# Minibinder variants against a bacterial (2Fe-2S)-binding protein

The target was a bacterial (2Fe-2S)-binding protein with this sequence: MEPGDELCLCFHVTRRKVENFIRVERPVRAAQLAECYGAGTGCGWCRPYLKRLFEAAERQADAELPSADQYARGRTNYVRQGRGNPPPGATPIDG

Starting binder: SRAELAAREADALRVLEQLAEMGRAGRSEEEVRAKLDELDQRVFEFTNAARRVGTGVRPHVERILAGMRRALRELPPEYAREIKFAAKRARQVL

A model of the two together, with the target as the first chain:
């Protein structure tokens, strides 16, 4: 996943925006990343990956995230399994 | 379903009561932080269920907010920001 790729497809929040938020705002818990434009509060697919970014930043390490294509396919499966409910305006899942 | 919404509300309220008990017991910061992470997940699951229902969700939100006010009374004040943060998330479905 590149810095310009969307990590939260529901609210269109890029990886770069989340990493910048962590660096500047210095959240003390991963849940506080929701203050970064609502990241993780839509369908929920990105929540484990937001936690990976937060934990990697605590260790001053890079986070391993899937490619944008793998990420989007995973979200499609997650939503089709009934595990998430994307809000209006979210990137649609592909049929 | 409305049954799922009620269940996710009950799950969130259970965690909030556990937080209140931890405040009364003087539990460690590590234990409280882990429970706050659980609260965040239960509130997220509640909001997800509320979005599926779409209507009539305000009474469920109000009961969760009441639970948060109860937990705030019992927890040390350094955790107030975290509970208020969870309250903001719960209100987002209104």
């Amino acid at each position: 996943m590149e810095p310009g790729d969307e990590l939260c497809l529901c609210f269109h929040v890029t990886r770069r925006k989340v990493e910048n938020f962590i660096r500047v705002e210095r959240p003390v818990r991963a849940a506080q990343l929701a203050e970064c434009y609502g990241a993780g509060t839509g369908c929920g697919w990105c929540r484990p990956y937001l936690k990976r970014l937060f934990e990697a930043a605590e260790r001053q390490a890079d986070a391993e995230l899937p490619s944008a294509d793998q990420y989007a396919r995973g979200r499609t499966n997650y939503v089709r399994q009934g595990r998430g409910n994307p809000p209006p305006g979210a990137t649609p899942i592909d049929g | 379903s409305r049954a799922e919404l009620a269940a996710r509300e009950a799950d969130a309220l259970r965690v909030l009561e556990q937080l209140a008990e931890m405040g009364r017991a003087g539990r460690s910061e590590e234990e409280v932080r882990a429970k706050l992470d659980e609260l965040d997940q239960r509130v997220f699951e509640f909001t997800n269920a509320a979005r599926r229902v779409g209507t009539g969700v305000r009474p469920h939100v109000e009961r969760i907010l009441a639970g948060m006010r109860r937990a705030l009374r019992e927890l040390p004040p350094e955790y107030a920001r975290e509970i208020k943060f969870a309250a903001k998330r719960a209100r987002q479905v209104l």

All structures came from computer models, and the effects on binding were predicted from them rather than measured.

1. The first candidate carried E82D in binder helix 4, where the glutamate formed a salt bridge with target R29 and a hydrogen bond to target Q32. Predicted affinity rose, and this candidate became the template, the design on which further mutations were made. The aspartate kept both interactions. Elsewhere, binder R51 gained contacts with target G42 and P87, and binder R81 paired with target E35, while binder F85 left target A31. The shorter acid may have let the binder settle more favorably.

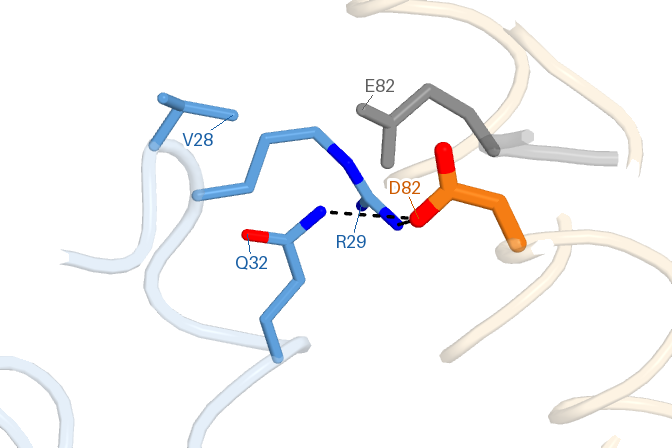
E82D beside target V28, R29 and Q32, with the old side chain in gray, the new one in orange and target residues in blue. Throughout, dashed lines are the polar contacts of just the one model drawn; the description keeps to bonds found in a majority of the models.

2. F44H changed a phenylalanine in binder helix 2 that lay against target C43, G44 and R47. The mutation was predicted to be harmful and was dropped. Histidine retained only the contact with R47, suggesting that its smaller, more polar ring was a poorer cover for the target loop.

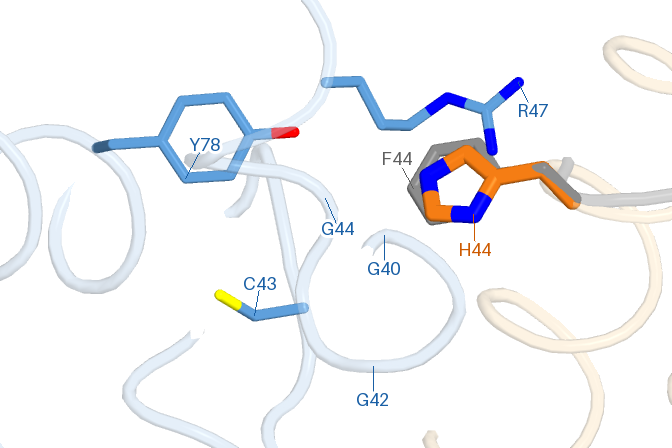
F44H and its surroundings on the target, including C43, G44 and R47.

3. Further along binder helix 2, R52Q replaced an arginine that hydrogen-bonded to the backbone of target G82. This was predicted to be helpful, and the candidate became the template. The glutamine gave up that bond and only grazed target N85, so the contacts did not explain the gain.

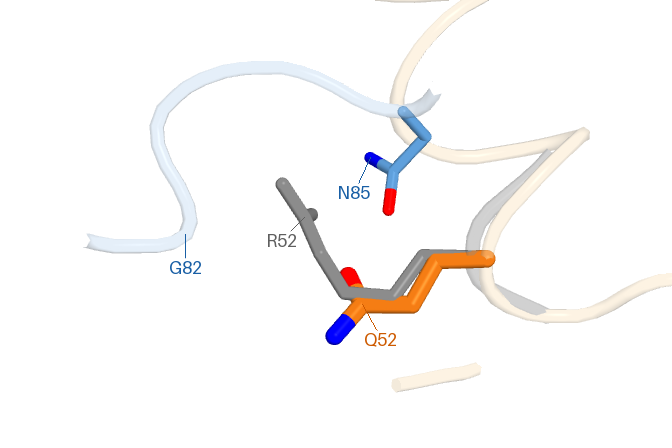
R52Q shown with target G82 and N85.

4. R81P put proline into binder helix 4 in place of an arginine that formed a salt bridge with target E35. Predicted affinity fell, so the template kept R81. Proline had no lasting contact with the target. Among other shifts, binder R51 lost its hydrogen bond to the backbone of target T41, while binder Q52 gained one to target N85. The missing charge pair probably mattered, and proline, which lacks a backbone amide hydrogen, may also have disturbed the helix.

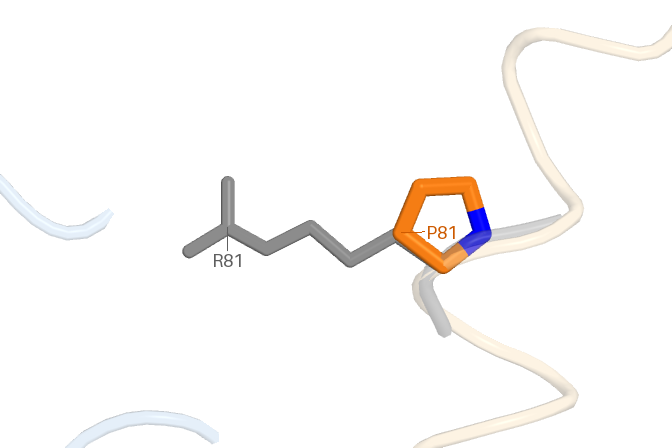
R81P with the old binder superimposed on the new pose and no target residue near enough to draw.

5. The next candidate carried R51S in binder helix 2. The arginine hydrogen-bonded to the backbone of target T41 and G42 and rested against target N85 and P87. Predicted affinity fell sharply, and the mutation was discarded. Serine made no persistent contact, and binder D82 also lost its hydrogen bond to target Q32. Such a short side chain apparently could not span the two stretches of target loop that arginine had linked.

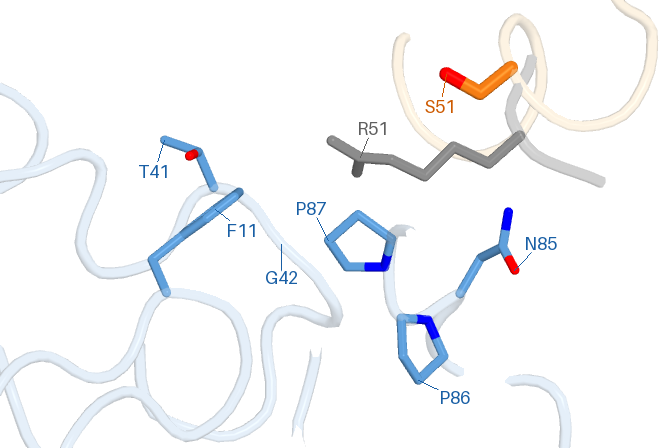
R51S amid target loop residues including T41, G42, N85 and P87.

6. D82L exchanged the binder aspartate that paired with target R29 and hydrogen-bonded to target Q32 for a hydrophobic residue of similar shape. It was predicted to be harmful, leaving the template as it was. Leucine leaned on Q32 but could make neither polar interaction, which suggested that filling this space was no substitute for a carboxylate.

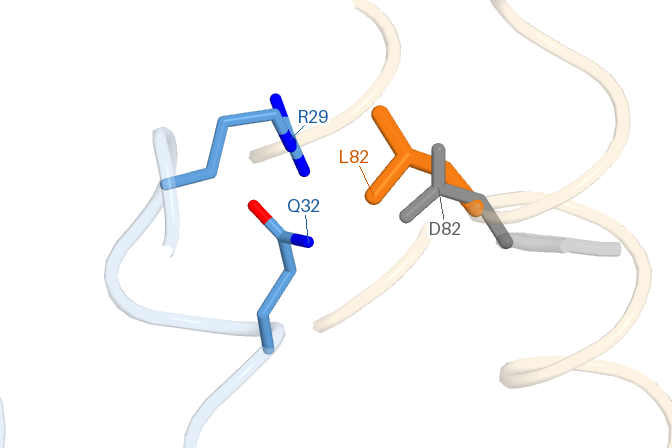
D82L next to target R29 and Q32.

7. N48Q lengthened an amide side chain in binder helix 2 that sat against target G84 and N85 and hydrogen-bonded with N85. Predicted affinity was essentially unchanged, and the template kept N48. Glutamine preserved the bonds involving backbone atoms and reached the backbone of target G42, but lost the packing and the bond between side chains. The gains and losses plausibly cancelled.

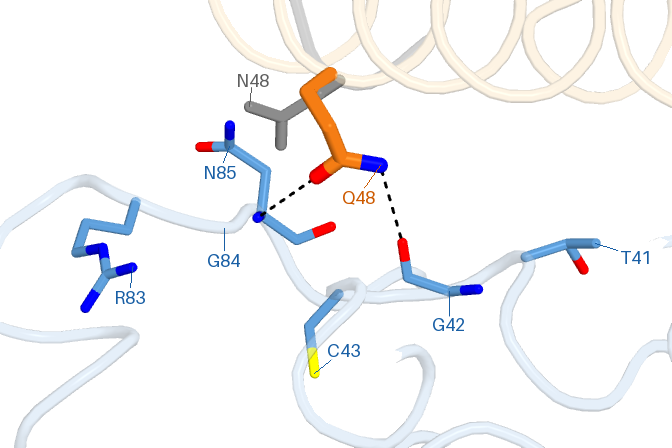
N48Q with nearby target residues, among them G42, G84 and N85.

8. R51W placed a bulky aromatic ring where the binder arginine bonded to the backbone of target T41 and G42 and touched target N85 and P87. Predicted affinity fell, and arginine stayed. Tryptophan lay against T41, G42 and P87 without hydrogen-bonding to them, while binder N48 traded a bond to target N85 for one to the G42 backbone. Bulk seemed to recover part of what serine had lost, but could not replace arginine's hydrogen bond donors.

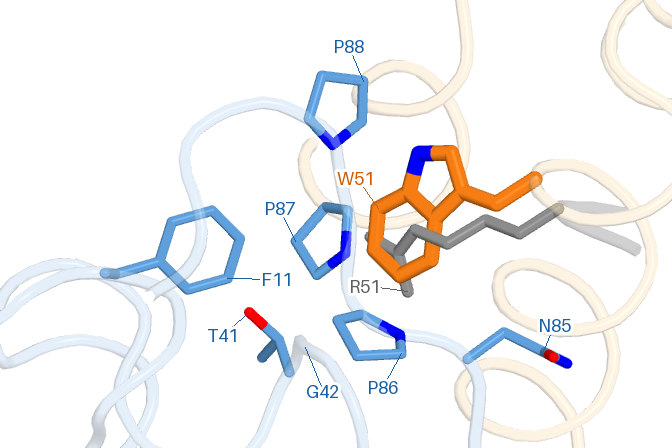
R51W among target residues including T41, G42, N85 and P87.

9. Near the end of binder helix 4, Q92L replaced a glutamine that hydrogen-bonded to target T41. The mutation was predicted to be harmful and was not retained. Leucine found no stable partner on the target, so the likely cost was the hydrogen bond, lost without any packing in return.

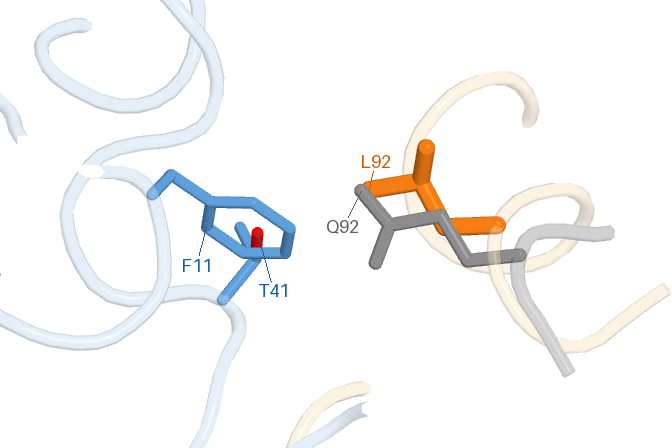
Q92L shown with target F11 and T41.

10. R89M altered an arginine in binder helix 4 that rested against target T41. Predicted affinity rose substantially, and this candidate took over as the template. Methionine touched the same threonine. Elsewhere, binder N48 lost its packing with target N85, and binder D82 came near the like charge of target E35. These contacts did not account for so large a gain. One possibility was that methionine supplied similar packing without the cost of partly burying an unpaired charge.

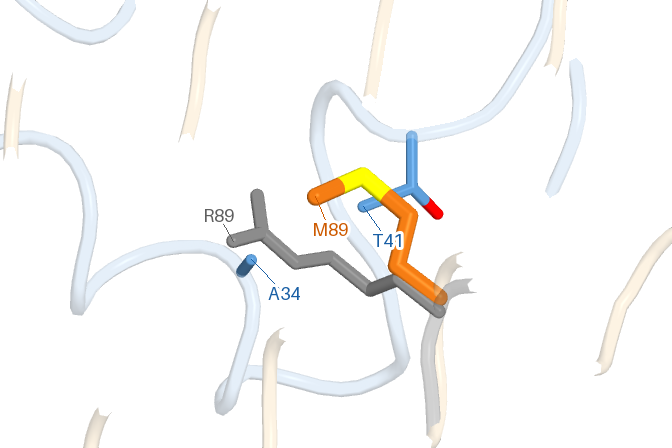
R89M beside target A34 and T41.

11. D82T substituted threonine for the binder aspartate, which at this stage paired with target R29, hydrogen-bonded to target Q32 and lay near target E35. Predicted affinity fell, and D82 remained in the template. Threonine made no consistent contact, and binder F85 slipped off target A34. Any relief from repulsion by E35 was apparently outweighed by the loss of the salt bridge and hydrogen bond.

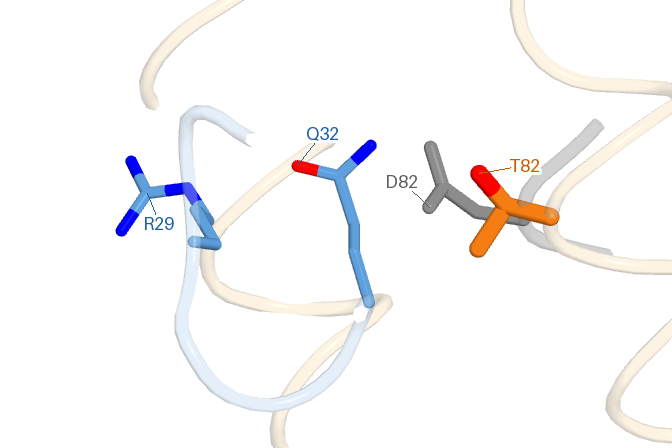
D82T with target R29 and Q32.

12. F85I changed a phenylalanine in binder helix 4 that lay against A34 and E35 on a target helix. The mutation was predicted to be helpful and joined the template. Isoleucine nestled against target Q32 and E35, and binder D82 was no longer close to the charge of E35. Binder L36 and N48 gained hydrogen bonds with target R29 and R83, respectively, and binder R81 met target Q32. The smaller, branched side chain may have allowed the helices to fit together better.

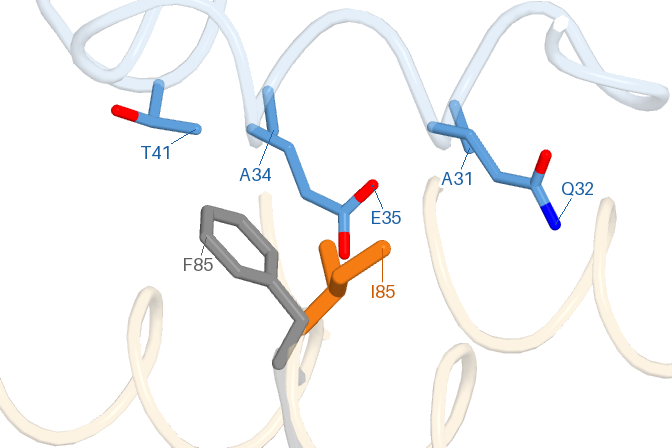
F85I facing target A31, Q32, A34, E35 and T41.

13. Q52K put a positive charge on a binder position where glutamine only brushed target N85. It was predicted to be harmless but offered no advantage, so the template kept Q52. Lysine made only glancing contact with target G82 and N85, probably too little to matter.

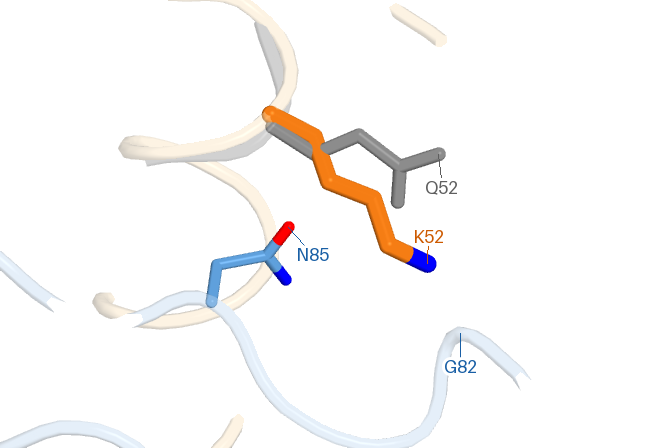
Q52K near target G82 and N85.

14. D82T was tried again, now in the template containing I85. Here the binder aspartate both lay against target R29 and formed a salt bridge with it, besides hydrogen-bonding to target Q32. The mutation was again predicted to be harmful and was left out. Threonine merely skimmed Q32, while binder R33 lost contact with target V28 and binder L36 lost its backbone bond to target R29. The acid appeared to help hold this whole patch in place.

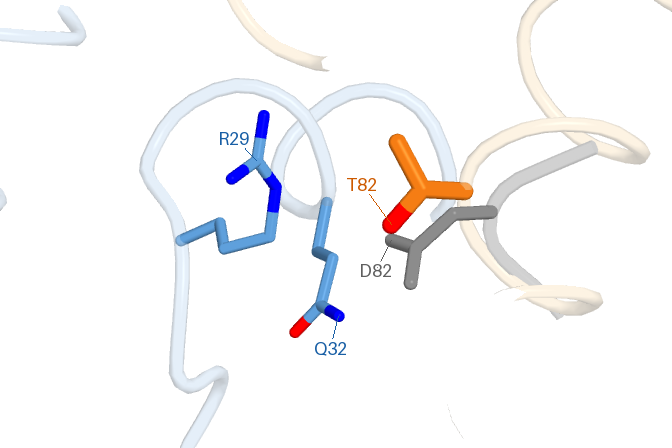
D82T in the I85 template, with target R29 and Q32.

15. F44A reduced the binder ring that covered target C43, G44 and R47 to a methyl group. Predicted affinity fell steeply, and the template kept F44. Alanine scarcely reached R47, and binder Q41 lost its hydrogen bond to that same target residue. Taken with the milder loss for histidine, this suggested that the site favored a large nonpolar surface, which may also have steadied R47 for its polar partners.

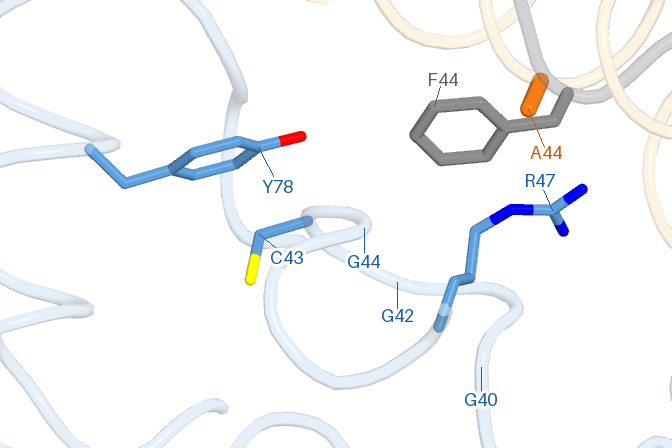
F44A with target residues including C43, G44, R47 and Y78.

16. Q52E introduced a negative charge where the binder glutamine lightly touched target N85. Predicted affinity held steady, and the template was unchanged. Glutamate had the same marginal contact. Since glutamine, lysine and glutamate all fared alike, charge seemed unimportant here and was unlikely to explain the earlier benefit of removing arginine.

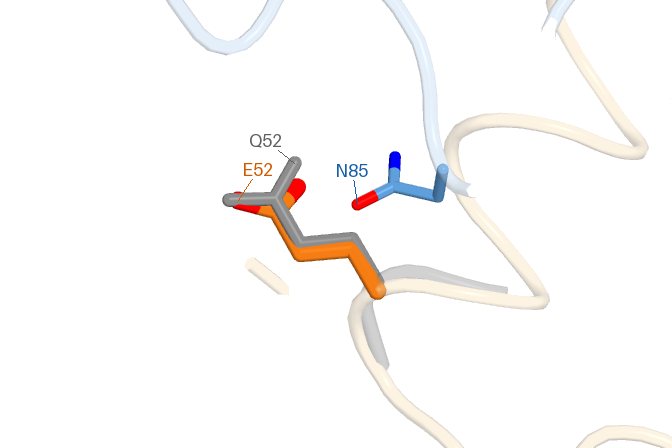
Q52E beside target N85.

17. R58K swapped one basic residue for another in binder helix 3, where the arginine had no sustained contact with the target. The mutation was predicted to be harmless, with no gain, and was not carried forward. Lysine also stayed clear of the target, so a conservative change outside the interface presumably had little to act on.

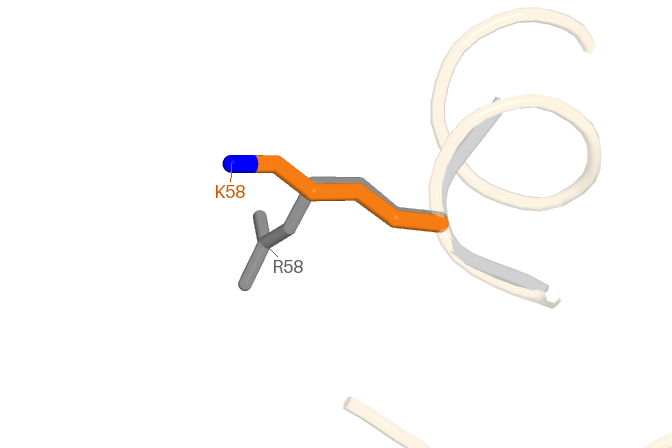
R58K, with no target residue close enough to be shown.

18. D40E lengthened an acid in binder helix 2 that sat against target A31 and formed a salt bridge with target R47. Predicted affinity fell, and the template kept D40. Glutamate preserved both contacts, but binder R33 left target V28 and approached the like charge of target R29. Binder N48 also lost hydrogen bonds to target R83 and N85 while gaining one to target G42. The extra methylene may have nudged the binder out of register elsewhere.

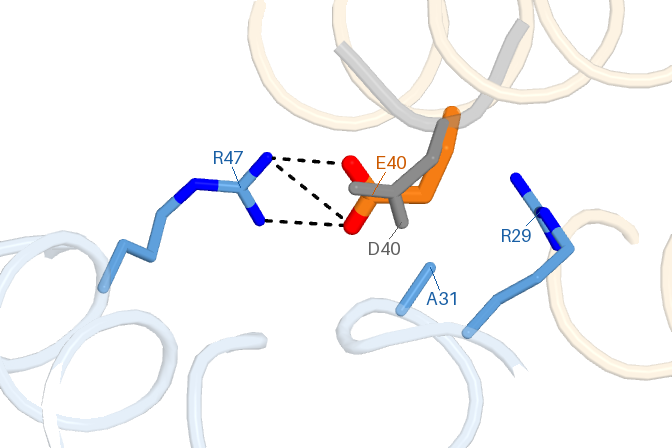
D40E shown with target R29, A31 and R47.

The best design overall was candidate 12, which combined R52Q, E82D, F85I and R89M. Its predicted affinity was far higher than that of the starting binder, and its interface was modelled with confidence.

Final binder: SRAELAAREADALRVLEQLAEMGRAGRSEEEVRAKLDELDQRVFEFTNAARQVGTGVRPHVERILAGMRRALRELPPEYARDIKIAAKMARQVL

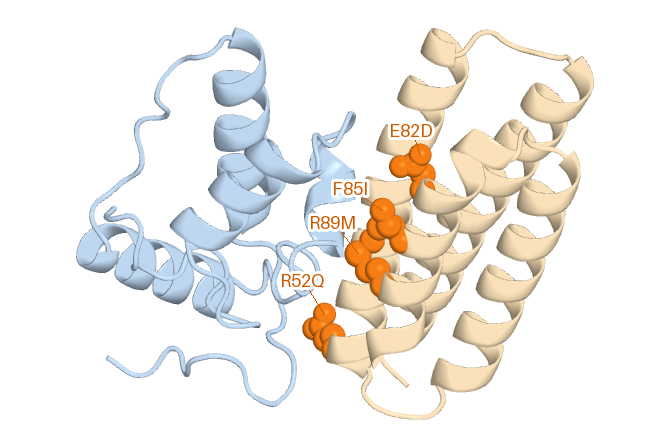
The final complex, with the target in pale blue, the binder in pale orange and side chains that differ from the start as orange spheres.

The predictions favored a binder that met this target with helices 2 and 4. On helix 2, they favored a large hydrophobic ring at position 44, covering target C43, G44 and R47, and arginine at 51, reaching the backbone of target T41 and G42. Small residues at these positions caused the largest predicted losses. Short acids were preferred opposite the target's arginines, with binder D40 facing R47 and binder D82 facing R29. Binder D37 and Q41 also engaged these arginines but were never varied.

On helix 4, the predictions favored isoleucine over phenylalanine at 85, against target Q32 and E35, and strongly favored methionine over arginine at 89, against target T41. Polar residues flanked this hydrophobic pair, with binder R81 pairing with target E35 and binder Q92 hydrogen-bonding to target T41. Elsewhere on the binder, position 48 accepted either amide, 52 accepted glutamine, lysine or glutamate, and 58 accepted either basic residue tried. The predictions argued against histidine or alanine at 44, serine or tryptophan at 51, arginine at 52, longer acids at 40 and 82, uncharged residues at 82, proline at 81 and leucine at 92.